Variants of a minibinder against muconolactone D-isomerase

The target is muconolactone D-isomerase from Actinomycetes: MEFLTTLTTNVPHGTPESTVDSTKDREAIRAAELAQMGHLLRLWRPPTEPGEWRTVGLWSADTEADLKEILASLPLHVWMTVEITPLNPHPNDPVPAKACPSAGHPRLDPASTSSE

The starting design is a minibinder of 78 residues: SLQEERDREKVELIRETIPVILERVRRDPGNRDSGIRDLRKLIANLEIALRRNPGNPEMVRTIEELIRILEEIIRELQ

The predicted pose of the binder on its target:
């Protein structure tokens, strides 16, 4: 199941810059791990007011409870407020359903790739 | 385990964050509501770490003590 999140980070004023920077570095590592596992699909920076730290994410998890545990594994979660919107498929979604190898034999091989 | 190590790091980050929040509120009482909000986020993160580590009694004791301390601080600020 997919979920849209809005992650709002509020670092307490006076937190040492080195602490914030090291936490951001660990966040990037954990985010890459979650992407490799197939949980983190997309991240965006929405337009924000000056001083706001907000991230919009697209996630895959079995349940909202599982997603909450995944989000809690992010180092920045200690300073986050999380909004979660569960998403169901929409019949007018212009993006084709992902090919599923176990759903039978696909008509076309989707393996066309560019290495980068 | 890697999950246990991440939770230990999170507990240590929380320990470092508490005095920062309290000093901000001490210097400007207009920050009281935001301070309480920040302290409640720390409790929520500790509760998650507690559920993840039932087999580590020292971590459980440390987390439960921190939660009790934070709850008392919040009551005093309100």
């Amino acid at each position: 199941m997919e979920f849209l999140t809005t992650l709002t980070t509020n670092v307490p004023h006076g937190t040492p810059e080195s602490t914030v920077d090291s936490t951001k570095d660990r966040e990037a590592i954990r985010a890459a791990e979650l992407a490799q596992m197939g949980h983190l699909l997309r991240l965006w920076r929405p337009p924000t007011e000056p001083g706001e730290w907000r991230t919009v994410g697209l996630w895959s998890a079995d349940t909202e409870a599982d997603l909450k545990e995944i989000l809690a594994s992010l180092p920045l979660h200690v300073w986050m407020t999380v909004e979660i919107t569960p998403l169901n498929p929409h019949p007018n979604d212009p993006v084709p359903a992902k090919a599923c190898p176990s759903a039978g034999h696909p008509r076309l091989d989707p393996a066309s790739t560019s290495s980068e | 385990s890697l999950q246990e190590e991440r939770d230990r790091e999170k507990v240590e980050l929380i320990r470092e964050t508490i005095p920062v929040i309290l000093e901000r509120v001490r210097r400007d009482p207009g920050n009281r509501d935001s301070g309480i909000r920040d302290l409640r986020k720390l409790i929520a993160n500790l509760e998650i770490a507690l559920r993840r580590n039932p087999g580590n009694p020292e971590m459980v004791r440390t987390i439960e003590e921190l939660i009790r301390i934070l709850e008392e601080i919040i009551r005093e600020l309100q």

The site on the target takes in a loop from Asn10 to Pro16, a helical stretch bearing Arg26, Arg30 and Glu33, and a second helical region from Glu69 to Trp79 that leads into a strand at Met80 and Thr81. The binder meets it with helices 1 and 2. All structures and binding outcomes here are computed predictions, not measurements.

Each candidate is compared with the reference, the best design so far, beginning with the starting design. Replaced residues are the binder's, and their contact partners are the target's.

1. Asn45 in helix 2 hydrogen-bonds to the backbone and side chain of target His77 and rests against Val78. How does Asn45→Gln affect affinity? Predicted affinity falls sharply. No reliable binding pose emerges. Glutamine keeps the amide, so its extra methylene may fit less well here.

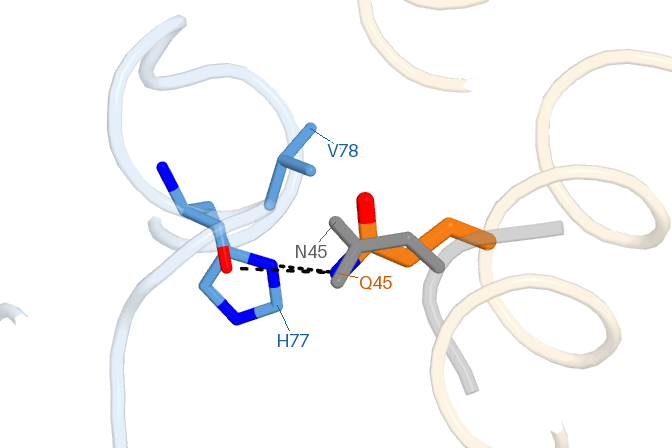
Asn45→Gln, with the old side chain in gray, the new one in orange, and target His77 and Val78 in blue. The close-ups each come from a single predicted structure, whose polar contacts are dashed; the text counts only contacts that most of the models share.

2. In helix 1, Arg6 lies against the similarly charged target Arg30, and Leu13 against Val78 and Trp79. Is the candidate with Arg6→Glu and Leu13→Tyr tighter or looser than the reference? Much looser, by prediction. It cannot be placed with confidence. Tyrosine may crowd the hydrophobic patch, but either replacement could be responsible.

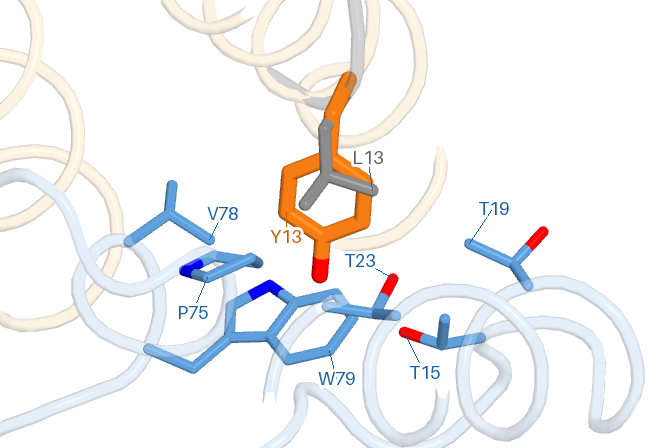
Leu13→Tyr overlaid on the reference pose, near target Pro75, Val78 and Trp79.

3. Ile48 in helix 2 touches target Ala72. Should Ile48→Trp go into affinity maturation? No; it seems to undermine predicted binding. Tryptophan reaches both Glu69 and Ala72, but binder Lys10 loses its hydrogen bond to the Leu74 backbone and binder Asn45 its packing against His77. The large ring probably nudges neighbouring contacts out of place.

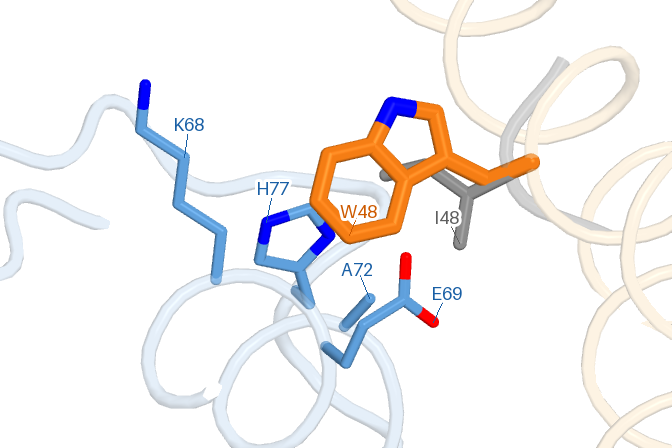
Ile48→Trp beside target Lys68, Glu69, Ala72 and His77.

4. Val20 in helix 1 meets target Gly14 and Thr15, while Lys41 in helix 2 touches Met80 and hydrogen-bonds to Thr81. Would Val20→Ile with Lys41→Ile be a step backward? No, a large predicted step forward, and both enter the reference. Ile20 adds Pro12 to its contacts, Ile41 sits against Val78 and Thr81, and binder Leu42 now reaches Val78. Fuller hydrophobic packing is the likely reason, though neither replacement can be credited alone.

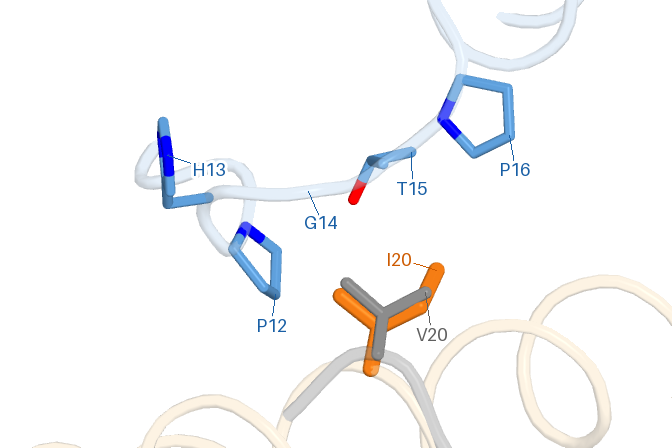
Val20→Ile beside the target loop from Pro12 to Pro16.

5. Thr17 in helix 1 touches target Pro12 and hydrogen-bonds to Trp79, while Asn45 bonds to His77. What do Thr17→Val and Asn45→Tyr do to affinity? Computed affinity drops steeply, and the pose is uncertain. Valine lacks threonine's hydroxyl and tyrosine lacks asparagine's amide, so hydrogen bonding may suffer at either position.

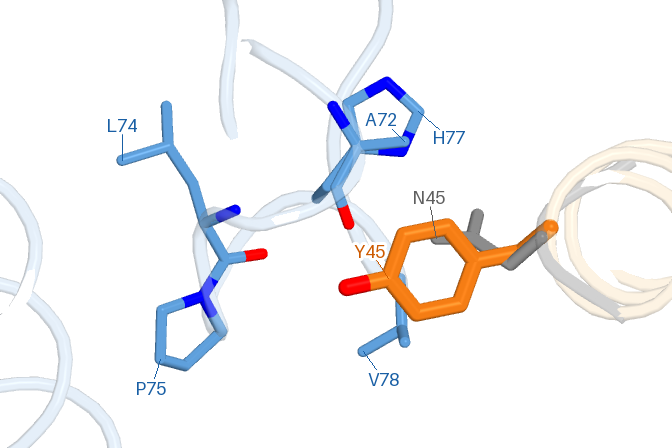
Asn45→Tyr overlaid on the reference pose, near target Ala72, His77 and Val78.

6. Arg6 forms a salt bridge with target Glu33, and Lys10, a turn further along, hydrogen-bonds to the Ala72 backbone and touches Val78. Do Arg6→Tyr and Lys10→Trp make a tighter or a looser binder? A far looser one is predicted, with no dependable pose. The two aromatic rings presumably cannot reproduce the polar contacts of these flexible, positive side chains.

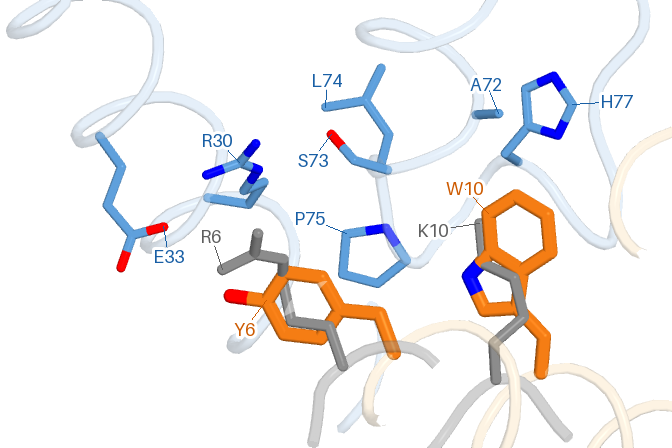
Arg6→Tyr and Lys10→Trp near target Arg30, Glu33, Ala72 and Pro75.

7. Glu9 in helix 1 makes a salt bridge with target Arg26, and Ile41 lies against Val78 and Thr81. Are Glu9→His and Ile41→Thr worth taking into affinity maturation? No; modelled binding suffers badly. His9 touches Arg26 without a salt bridge, and Thr41 only grazes His77, Val78 and Met80. The lost charge pair and thinner packing may both contribute.

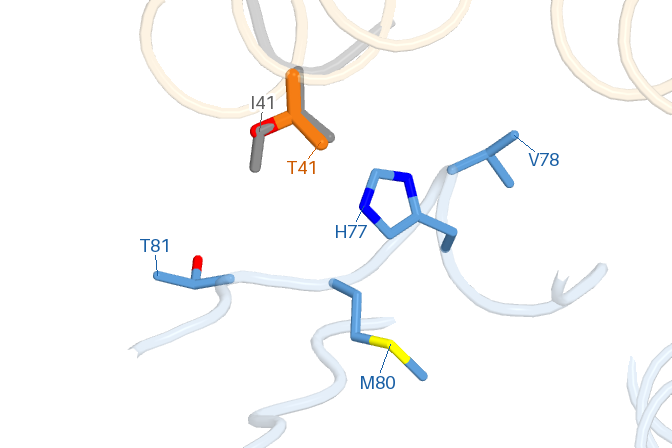
Ile41→Thr with target His77, Val78, Met80 and Thr81.

8. Arg6 pairs with target Glu33, whereas Arg37 in helix 2 merely brushes Asn10. Would Arg6→Asn with Arg37→Glu set the binder back? Yes, predicted binding worsens greatly. Asn6 keeps only a faint contact with Arg30, and Glu37 has no lasting partner. Losing the Glu33 salt bridge is a plausible cause, although the charge reversal at 37 could matter too.

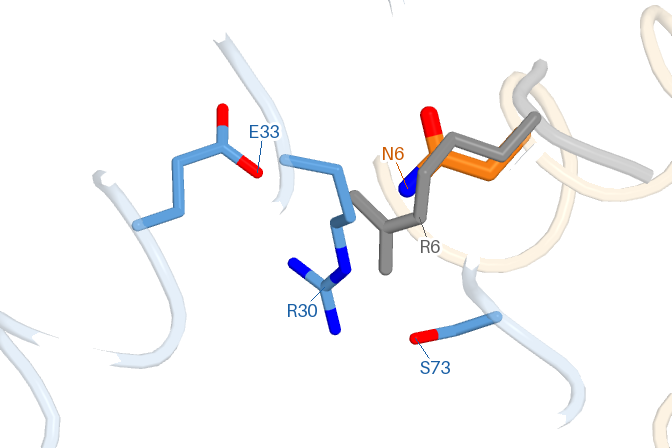
Arg6→Asn with target Arg30, Glu33 and Ser73.

9. With Arg6 bridging to target Glu33 and Ile48 resting on Ala72, what is the effect of Arg6→Gln and Ile48→Lys? Expected affinity decreases markedly. No convincing pose appears, so the cause is uncertain, but glutamine cannot form a salt bridge and lysine brings charge to a nonpolar contact.

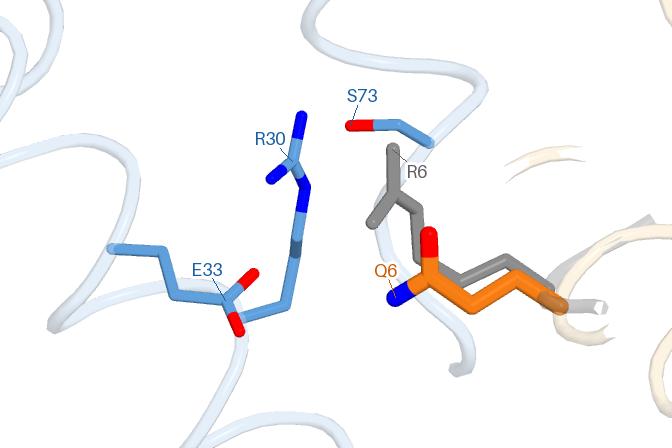
Arg6→Gln overlaid on the reference pose, near target Arg30, Glu33 and Ser73.

10. Glu9 pairs with target Arg26, and Asn45 hydrogen-bonds to His77. Is binding tighter or looser with Glu9→Ala and Asn45→Gln? Far looser, as modelled. Ala9 makes no stable contact, and binder Leu42 loses its packing on Val78. Gln45 keeps the His77 bonds and adds one to the Met80 backbone. The missing salt bridge may hurt, but Asn45→Gln fares poorly alone in candidate 1, a cost its contacts here do not explain.

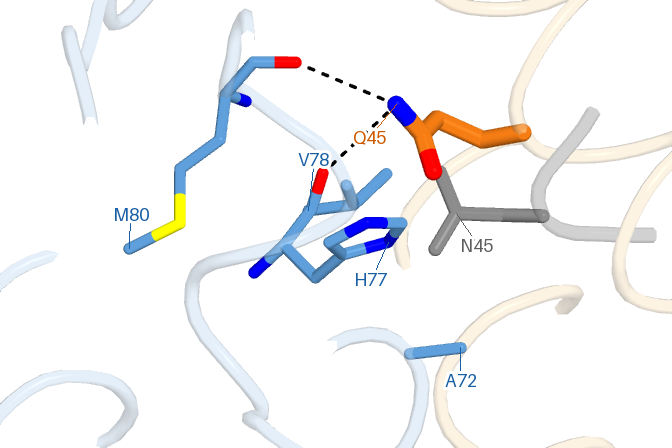
Asn45→Gln with target Ala72, His77, Val78 and Met80.

11. Leu42 in helix 2 leans on target Val78. Does Leu42→Met belong in an affinity-maturation round? No; it appears to weaken computed binding. Methionine only skims Val78 and Trp79, and binder Thr17 loses its hydrogen bond to Trp79. Branched leucine probably fills this space more snugly than a flexible, straight chain.

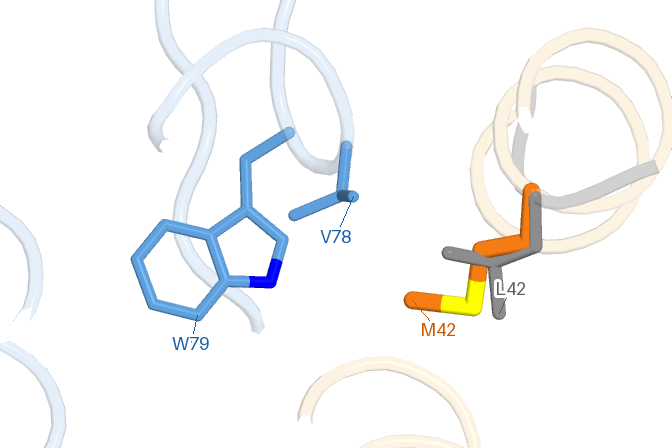
Leu42→Met beside target Val78 and Trp79.

12. Asn45 sits against target His77 and Val78, hydrogen-bonded to the former. Would Asn45→Trp be a step backward? Yes, binding is predicted to worsen. Tryptophan still touches both, and also packs against Ala72 and bonds to its backbone. Binder Lys10 gains contacts with Ser73 and Pro75, and binder Arg37 with Asn10. These additions apparently do not make up for the lost His77 hydrogen bonds.

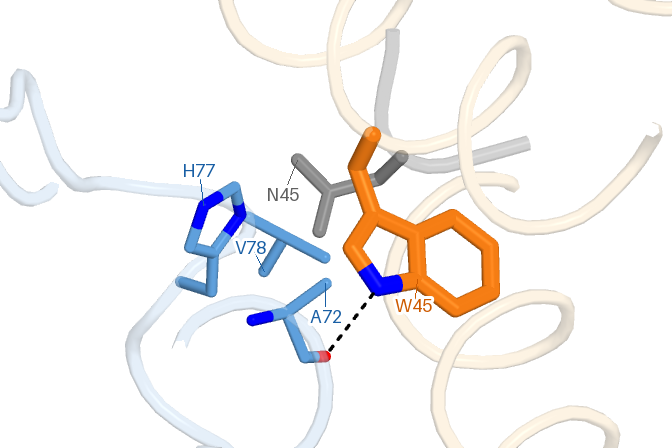
Asn45→Trp with target Ala72, His77 and Val78.

13. Leu13 covers target Val78 and Trp79, and Asn45 engages His77. How does affinity respond to Leu13→Gln and Asn45→Gln? It is predicted to fall a long way, and no pose can be trusted. A polar amide likely suits the hydrophobic patch poorly, but the replacement at 45 could account for the result by itself.

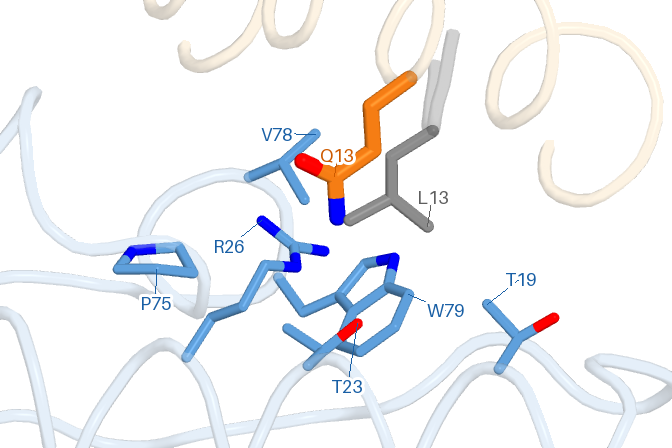
Leu13→Gln among target Thr19, Thr23, Val78 and Trp79.

14. Arg24 in helix 1 lies against target His13. Is the Arg24→Asn candidate tighter or looser than the reference? Tighter, by prediction, and it becomes the reference. Asn24 still touches His13 and adds a hydrogen bond to its backbone. The short amide seems well placed to hold this edge of the loop.

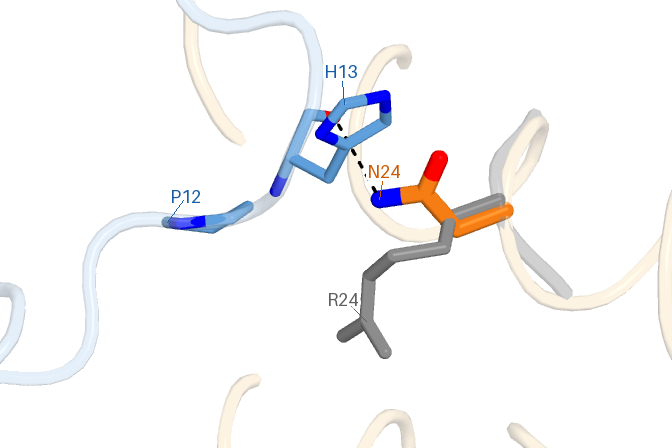
Arg24→Asn beside target Pro12 and His13.

15. Arg6 sits close to target Arg30 while pairing with Glu33. Should Arg6→Trp go forward to affinity maturation? No; it seems to reduce modelled binding. The ring makes only glancing contact with Arg26, Glu33 and Pro75. This suggests that arginine's salt bridge and packing outweigh any repulsion from Arg30.

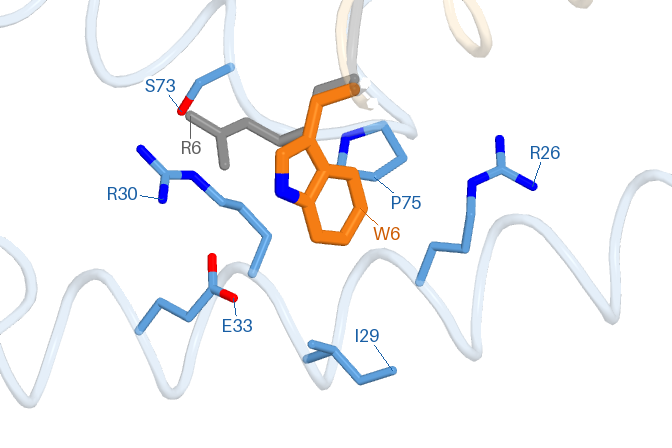
Arg6→Trp among target Arg26, Arg30, Glu33 and Pro75.

16. In the reference carrying Asn24, Leu13 still meets target Val78 and Trp79, and Asn45 still bonds to His77. Would Leu13→Gln with Asn45→Gln be a setback here? Yes, a large one in predicted binding. As in candidate 13, the pose is unresolved, so the added loop hydrogen bond does not appear to offset this pair.

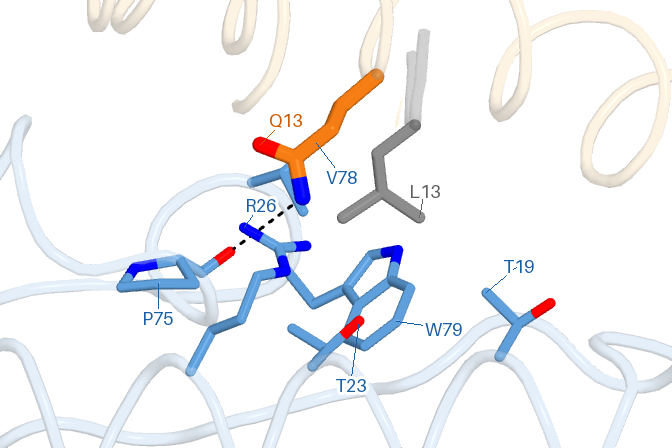
Leu13→Gln with target Arg26, Pro75, Val78 and Trp79.

The best design overall carries Val20→Ile, Arg24→Asn and Lys41→Ile, and is predicted to bind far better than the start: SLQEERDREKVELIRETIPIILENVRRDPGNRDSGIRDLRILIANLEIALRRNPGNPEMVRTIEELIRILEEIIRELQ

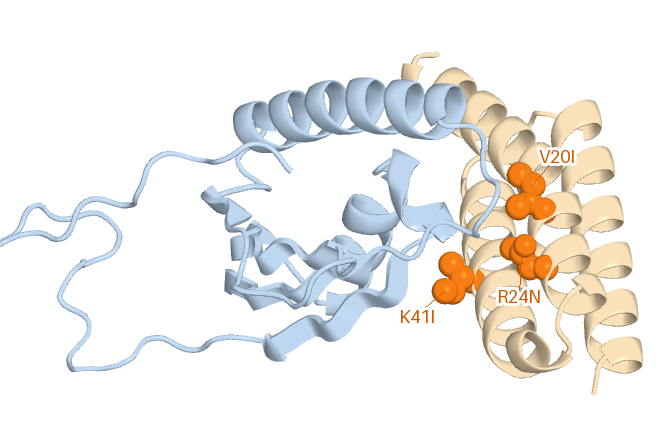
The whole final complex, with the target in pale blue, the binder in pale orange and the side chains that differ from the start as orange spheres.

What does this target want from a binder? The predictions favor branched hydrophobic side chains around target Val78, supplied by binder Leu13, Ile14, Ile41 and Leu42, and against target Pro12, supplied by binder Ile20 and Ile21. They favor short polar side chains for hydrogen bonds: binder Asn45 to target His77, Thr17 to target Trp79, and Asn24 to the backbone of target His13. Charged binder residues complete the interface, with Arg6, Glu9 and Arg51 paired to target Glu33, Arg26 and Glu69 respectively, and Lys10 bonded to the backbone of target Ala72. Binder positions 14, 21 and 51 are never varied, so their roles rest on modelled contacts alone.

The predictions argue most directly against glutamine or tryptophan at binder position 45, tryptophan at 6 or 48, and methionine at 42, each tried alone. Paired replacements also caution, less conclusively, against polar side chains at 13 or 41, lysine at 48, and removing the charge at 9 or 10 or the hydroxyl at 17.